# Nanobody recognition of Placenta associated 8

The target is Placenta associated 8, tandem duplicate 1, from Percomorphaceae.

Target sequence: MAVTNQPGRYEPSDFQTGLCDCCEDFRTCCYGFFCFPCLGCSIASDMDECCLCGTGMPIRSVYRTRYNIRGSLCQDYLTAGCFPICATCQLKRDIDRRKEQGIF

Starting nanobody, numbered sequentially along the chain: QVQLQESGGGLVQAGGSLRLSCAASGRTSSILIMAWFRQTPGKEREFVAAISRSSGETLYADSVKGRLTISRGNAKNTVSLQMNVLKPDDTAVYYCAAAAIEDHLPEVYWGQGTQVTVSS

Structure prediction before any mutation:
Amino acid sequence: MAVTNQPGRYEPSDFQTGLCDCCEDFRTCCYGFFCFPCLGCSIASDMDECCLCGTGMPIRSVYRTRYNIRGSLCQDYLTAGCFPICATCQLKRDIDRRKEQGIF
Amino acid sequence: QVQLQESGGGLVQAGGSLRLSCAASGRTSSILIMAWFRQTPGKEREFVAAISRSSGETLYADSVKGRLTISRGNAKNTVSLQMNVLKPDDTAVYYCAAAAIEDHLPEVYWGQGTQVTVSS
């Protein structure tokens, strides 16, 4: 009999790339600067949310708790507010990596 | 805080080549990406190519892949767009763009544009 691990389905982890690792995925970085709303809409689509909901603190906090990524609401607020392009790019890079890993 | 000046545009016959150049001046240390866009009258500005200032990594629109090449130029803070096997559809005003982080805020700067006309 298998016991499902609903609480803690994912092991505690961190974002797979650093906040300021803009060069990790040049395509994502370009979208962040040249079409930030496109990047947000891409994230929202990945998360089954409205196109306008793909940037900022709320989507970041939802993503972190869904995948058991270390952090806090205060960190999410400050990161998304002070470094919106970096934060949004970091989130998209993590989504893409989880898709490649089969765990999204 | 960043000024961009394009050069190298002009009239060329289909199948021909042109080399565009863009020089950045001002607060250039903050630039992370340099890019080329193009626009025909009545249409939205279209991405063409981008290059990372630090790594030299490039990205191209599918419509120009294999024909156009972005590179860092020989002069400091210069990028070039080598345009080969030109088609009438490549006729547009070509704009240089620079993406930068200044005082923790993202900024995108644009040049005034250079006309490229490809005749049949």

All structures and effects described here came from comparing computed models, and none was measured.

## Variant 1

A50W/S52Y/T58I/A97L was predicted to impair binding severely relative to the starting design. In the binder's CDR2, A50 and S52 had rested against the target's helical residue F26, with T58 at its edge, while A97 in CDR3 met target F34. The variant could not be placed reliably. Larger side chains may have crowded these phenylalanines, although no single change could be blamed.

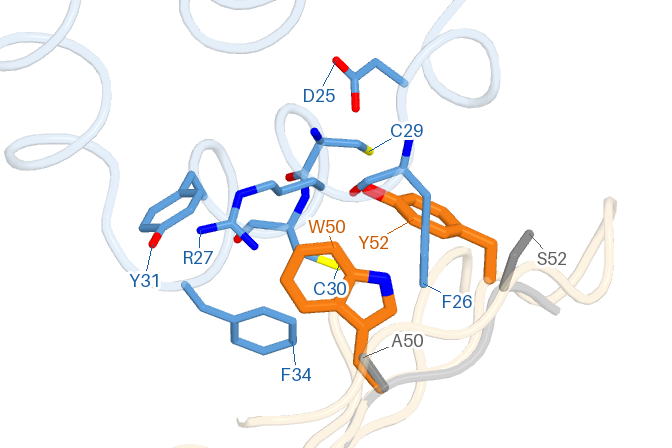
S52Y and A50W laid onto the earlier pose near target F26, C30 and F34, with old side chains gray, new ones orange and target residues blue. Each close-up shows one of several predicted models, with close polar atoms joined by dashes; some don't hold up in repeat predictions, and the text doesn't count them.

## Variant 2

E57D, in CDR2, was predicted to be neutral and was not kept. Aspartate lay against target F26 as glutamate had, suggesting that a shorter acidic side chain served equally well.

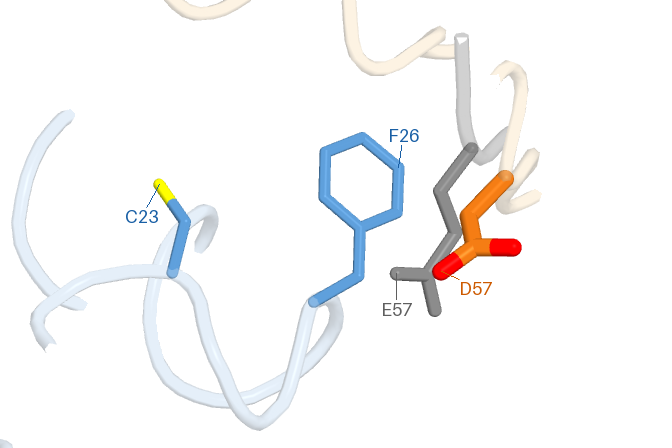
E57D beside target C23 and F26.

## Variant 3

A99Y made a far poorer predicted binder than the starting design. The methyl group of A99, in CDR3, had touched both F33 and F34 of the target. With tyrosine there, the model found no dependable binding arrangement, probably because the space beside those rings was too small for another.

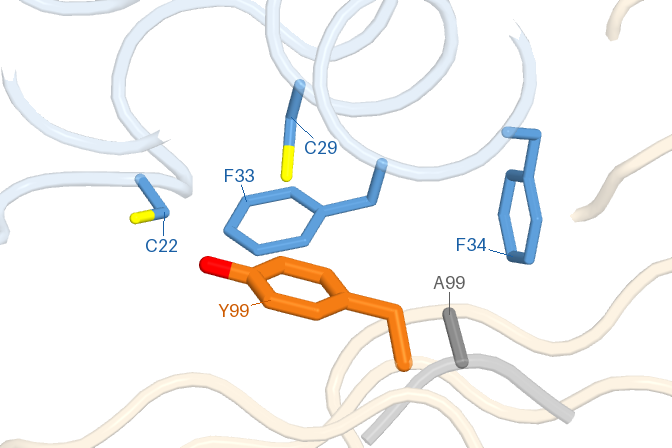
A99Y beside target F33 and F34.

## Variant 4

With L32I/I33P/S52L/P106A, the modelled interface deteriorated sharply. In CDR1, L32 had contacted target F33, and I33 had spanned target F26, C29, C30 and F34. Binder S52 had met target F26, and binder P106 had met target F33 and I85. The variant's position was uncertain. Proline at 33 was one plausible cause, since it shortens a central side chain and constrains the backbone.

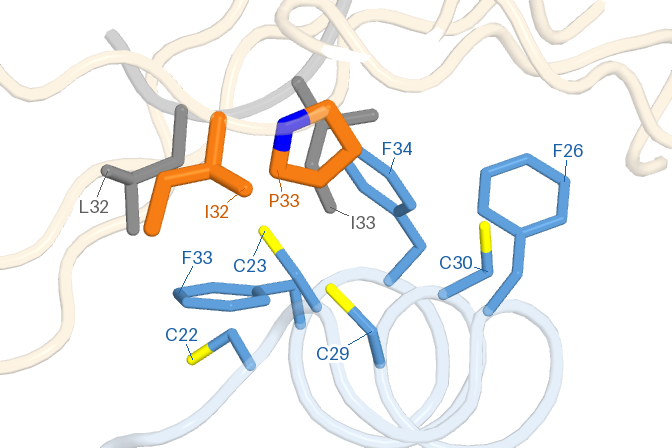
I33P and L32I near target F26, C29, C30, F33 and F34.

## Variant 5

L32K/I51R/S54I/L59A was predicted to bind worse than the starting design. Binder L32 had covered target F33, and L59 in CDR2 had reached target F26, R27 and C30. Binder I51 and S54 had only grazed target F26 and C23, respectively. No trustworthy complex emerged. Exchanging the leucines for a charged residue and a small one may have removed useful nonpolar surface.

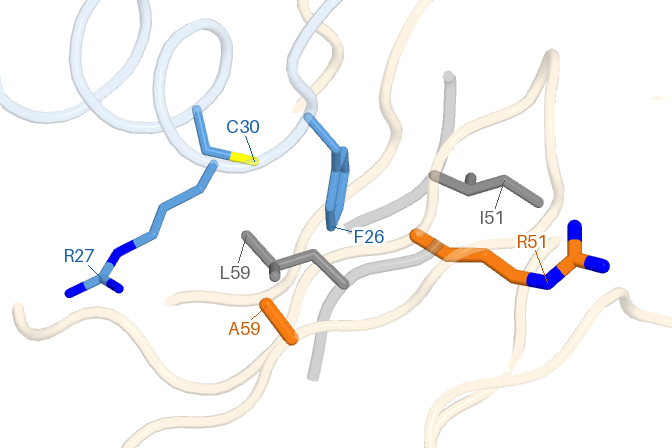
L59A and I51R near target F26, R27 and C30.

## Variant 6

A35I/S52D/A100K/E107R was predicted to be strongly deleterious. Binder A35, in CDR1, had adjoined target F34, S52 had adjoined target F26, and the CDR3 residues A100 and E107 had skimmed target F33. The new contacts could not be established. Added bulk at 35 or the new charges near aromatic rings could each have contributed.

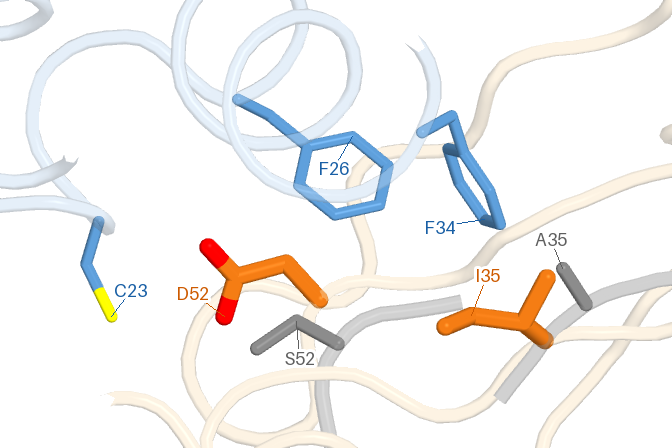
S52D and A35I near target F26 and F34.

## Variant 7

L32I alone left predicted binding essentially unchanged, and the starting design remained the best so far. Isoleucine preserved the contact with target F33, so either branched hydrocarbon appeared adequate. This change was therefore unlikely to explain variant 4 by itself.

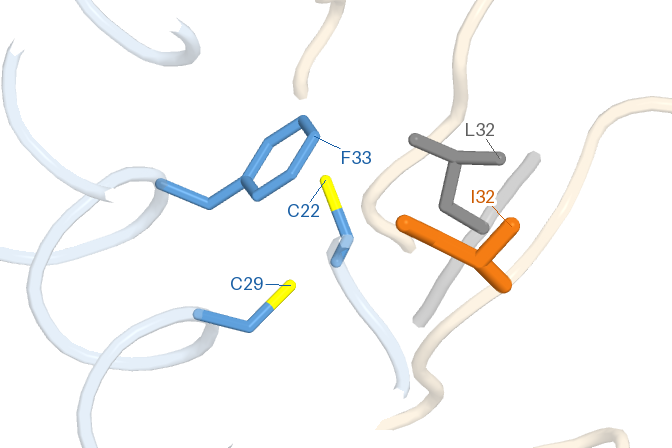
L32I near target C22, C29 and F33.

## Variant 8

P106A was predicted to improve binding greatly, and this variant became the best design so far. Alanine kept proline's contacts with target F33 and I85, and the gains appeared earlier in CDR3: H104 now met target C20, and L105 met target F83, both in target loops. Meanwhile, binder A50 and L59 lost their hold on target F26.

Removing the proline ring may have freed CDR3 to settle against this additional surface. The same change had been present in variant 4, where its companions evidently masked the predicted benefit.

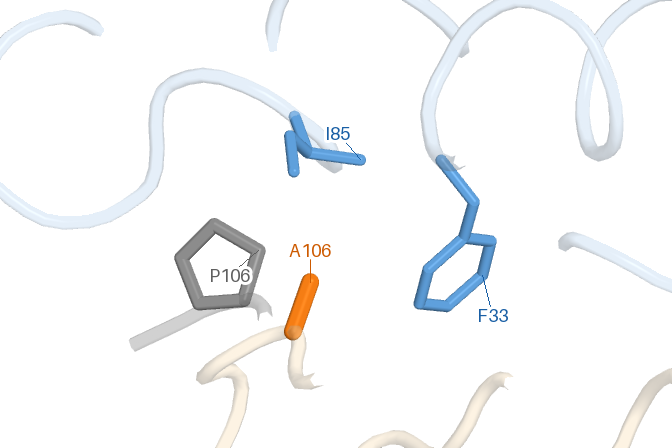
P106A beside target F33 and I85.

## Variant 9

Added to the P106A design, S52L/L59V/D103S/E107S was predicted to bind far worse. Binder L52 reached target C23 as well as F26, while position 59 traded target C30 for F26. The serines at 103 and 107 remained marginal to target F83 and F33, like the acidic residues they replaced. These contacts did not explain the size of the loss.

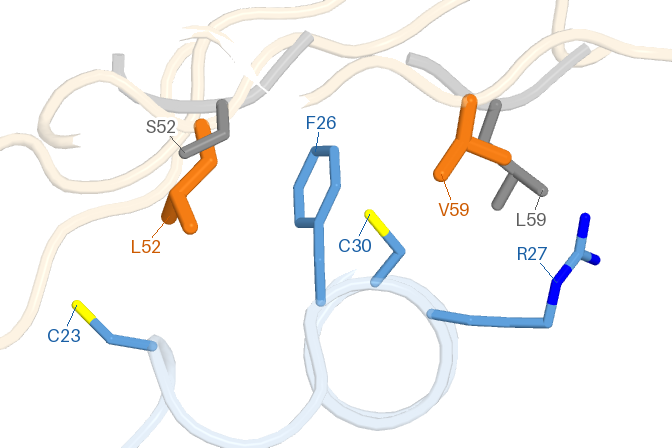
L59V and S52L near target C23, F26, R27 and C30.

## Variant 10

I33Y/S54K/A99I/D103I also made a much poorer predicted binder, so P106A alone was retained. Binder S54 and D103 had been peripheral, near target C23 and F83. By contrast, I33 had lain against target F26, C29, C30 and F34, and A99 against target F33 and F34. The variant had no well-defined placement, plausibly because these two central positions had been enlarged.

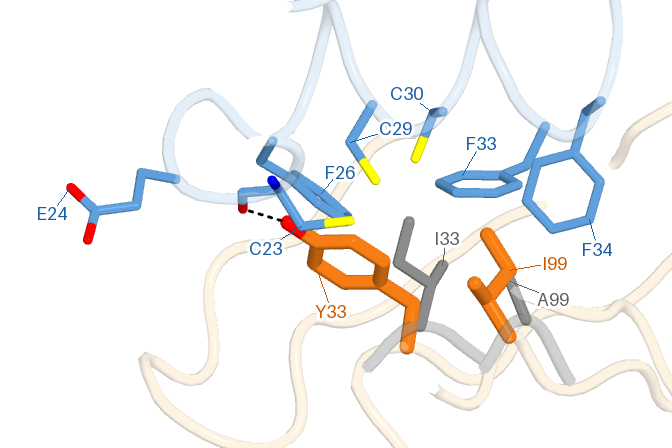
I33Y and A99I near target F26, C30, F33 and F34.

## Variant 11

A99Y, now made in the P106A design, was again predicted to impair binding severely. Alanine's fit against target F33 and F34 gave way to an unresolved complex. The altered CDR3 apparently offered no more room for tyrosine than before.

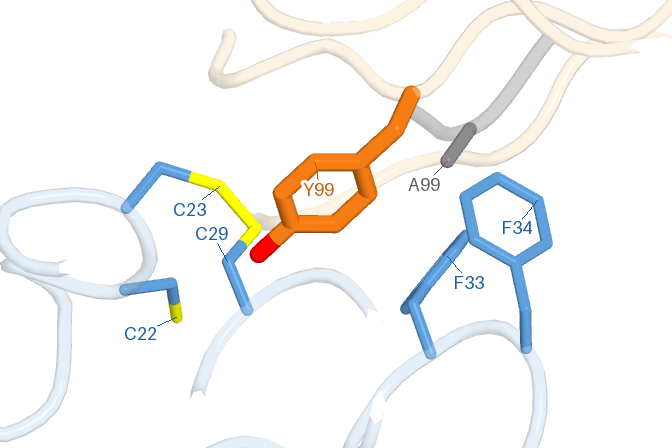
A99Y in the P106A design, beside target F33 and F34.

## Variant 12

The modelled interface deteriorated greatly with L32W/I51Y/E57K/I101W. Binder W32 pressed more closely on target C22 and F33 than leucine had, and Y51 stayed at the margin of target F26. Binder K57 only brushed target C23 and F26, loosening glutamate's contact with that ring. In CDR3, I101 had met target C22, F33 and C86, whereas W101 met C20 and C86.

Binder A50 and L59 regained target F26, and L59 also reached R27, but I33 lost target C29 and L105 lost target F83. The bulky residues may have shifted the binder, partly undoing the CDR3 gains of variant 8.

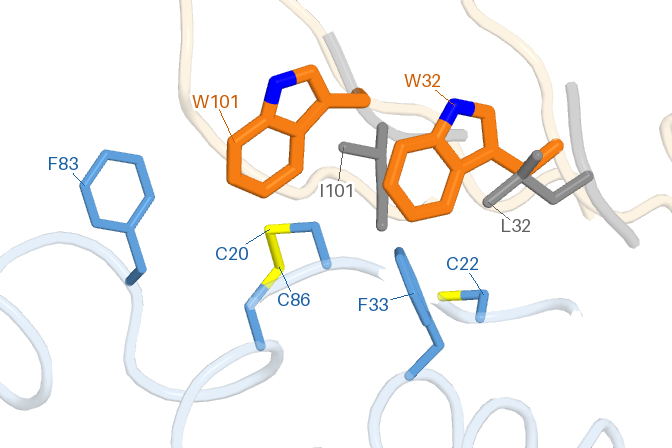
I101W and L32W near target C20, C22, F33 and C86.

## Variant 13

E57F was predicted to be highly deleterious relative to the P106A design. Phenylalanine contacted target F26 just as glutamate had, so the contacts offered no explanation. Together with the neutral E57D, the result suggested that this position favored an acidic side chain, even next to an aromatic ring.

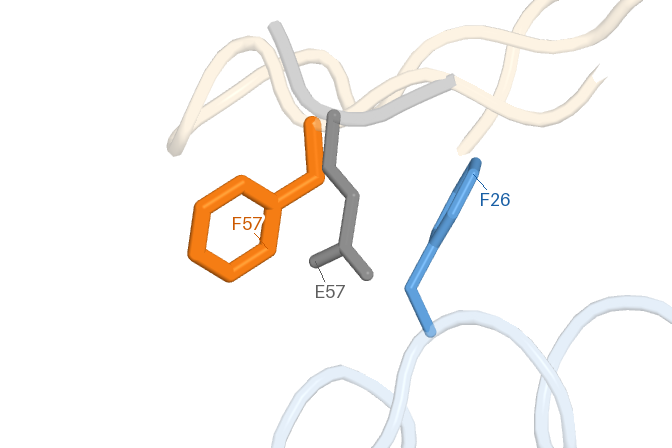
E57F beside target F26.

## Variant 14

I33F/A99I/I101V/L105G was predicted to bind much worse. Binder I33 and A99 had together covered target F26, C29, C30, F33 and F34. Binder I101 had reached target C22, F33 and C86, and L105 had met target F83. The variant's docking was unreliable. Crowding at the center, loss of nonpolar surface along CDR3, or both could have been responsible.

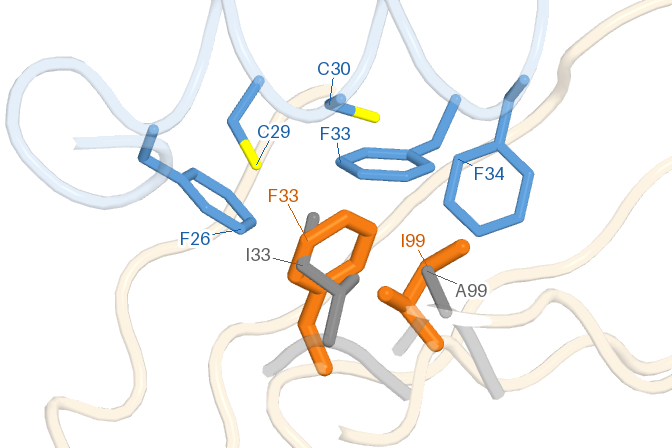
I33F and A99I near target F26, C30, F33 and F34.

## Variant 15

A35S/T58N/A99S/A106V was predicted to weaken binding drastically. The binder's three alanines had lined target F33, F34 and I85, while T58 had lightly touched target F26. No convincing complex was obtained. Serine is nearly as small as alanine, so the polarity introduced at 35 and 99 may have mattered, although the larger valine at 106 was another candidate.

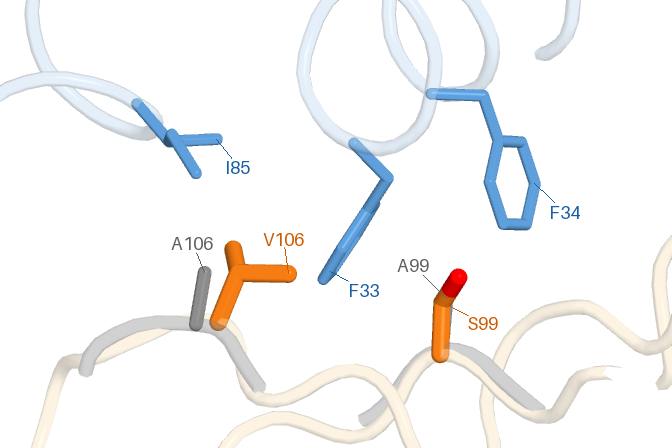
A106V and A99S laid onto the earlier pose near target F33, F34 and I85.

## Variant 16

I33Y/A35I/I51L/I101K produced a far poorer predicted binder than the P106A design. Binder I33 and A35 had shared target F34, I51 had been marginal to target F26, and I101 had adjoined target C22, F33 and C86. Where the variant sat remained unclear. Extra bulk around target F34 and a charge in the nonpolar site at 101 were both plausible liabilities.

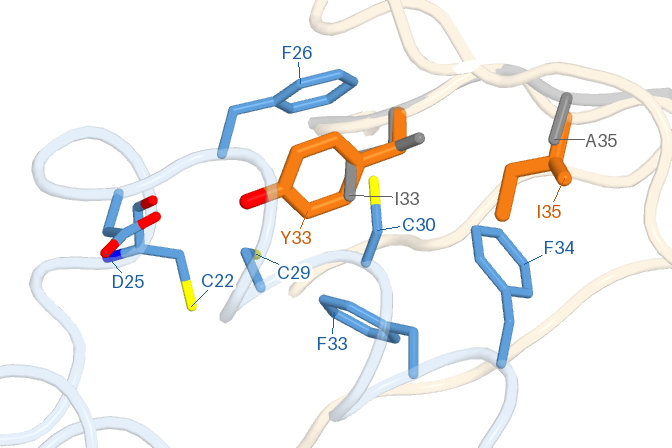
I33Y and A35I laid onto the earlier pose near target F26, C30, F33 and F34.

## Variant 17

I33V/S52G/S54A/H104W was predicted to impair binding and was not carried forward. Binder V33 kept target F26 and F34 but lost C29 and C30. Binder G52 only grazed target F26, and A54 lost serine's faint contact with target C23. Binder W104 met target C20 and F83, as histidine had. Trimming positions 33 and 52 may have left the target helix less well covered.

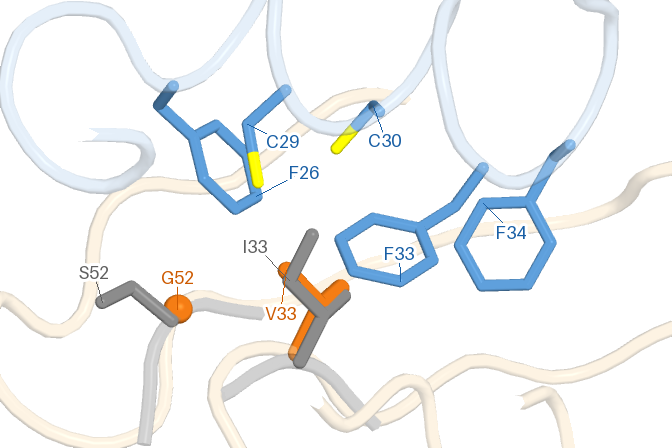
I33V and S52G near target F26, C29, C30 and F34.

## Variant 18

S54G/L59I/A100L/H104R was predicted to bind better than the P106A design and replaced it as the best design so far. Binder I59 lay against target F26 and R27, where leucine had met C30. Binder R104 kept histidine's contacts with target C20 and F83, perhaps helped by its long aliphatic stem and flat guanidinium group. Binder G54 made no lasting contact, and L100, like alanine, only skimmed target F33. The gain could not be assigned to any one change.

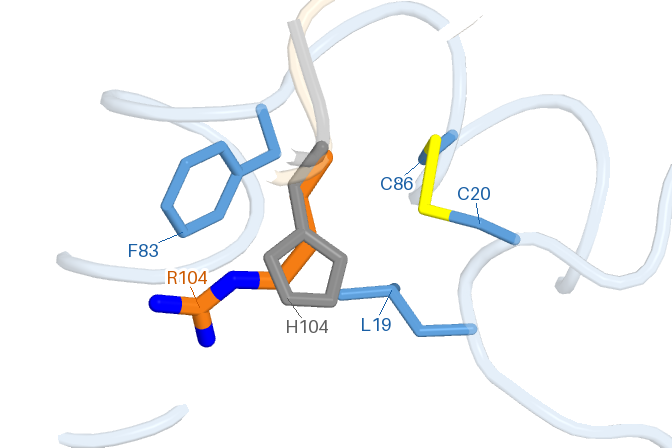
H104R near target L19, C20, F83 and C86.

## Variant 19

I101Y, added to variant 18, was predicted to be neutral and was not kept. Tyrosine retained isoleucine's contacts with target C20, F33 and C86 but lost C22. This position apparently had room for a ring without profiting from it.

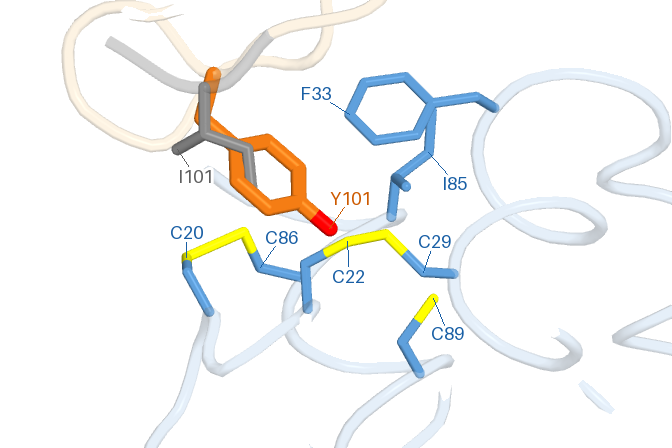
I101Y near target C20, C22, F33 and C86.

## What the predictions favor

The best design overall was variant 18, which carried S54G/L59I/A100L/H104R/P106A. It had a confidently modelled interface and was predicted to bind far better than the starting design.

Final sequence: QVQLQESGGGLVQAGGSLRLSCAASGRTSSILIMAWFRQTPGKEREFVAAISRGSGETIYADSVKGRLTISRGNAKNTVSLQMNVLKPDDTAVYYCAAALIEDRLAEVYWGQGTQVTVSS

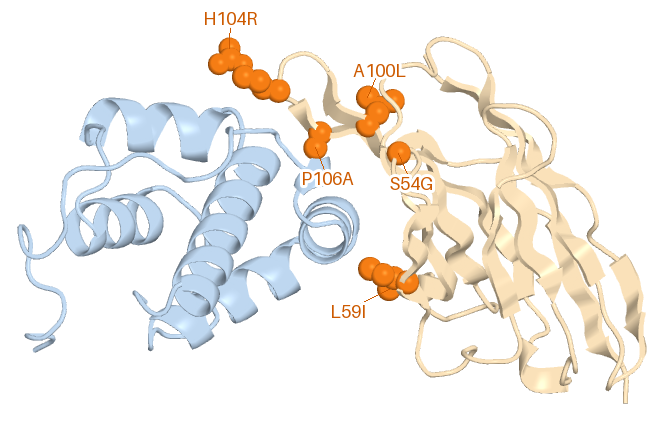
The final complex, with the target pale blue, the binder pale orange and side chains that differ from the start shown as orange spheres.

The predictions favored a close, largely nonpolar fit around the target's helical F26, F33 and F34. Binder I33 reached all three, along with target C29 and C30, and every variant that replaced it fared worse, though always with other changes. Binder A35, A97 and A99, framework F37 and CDR3 V108 surrounded target F34. Small side chains appeared to suit the alanine sites, most clearly at 99. Around target F26, the models favored keeping the small S52 and an acidic residue at 57, with isoleucine at 59 in the best design.

In CDR3, alanine in place of proline at 106 gave the clearest predicted gain, bringing position 104 against target C20 and L105 against target F83. Position 104 carried histidine or arginine in the improved designs. Beside target F33, position 101 accepted isoleucine or tyrosine, and position 32 accepted leucine or isoleucine.

The changes most clearly to avoid were tyrosine at 99 and phenylalanine at 57. Combined changes also argued, less directly, against bulk at 33, 35 and 52 and against polar or charged groups at the nonpolar center of the interface.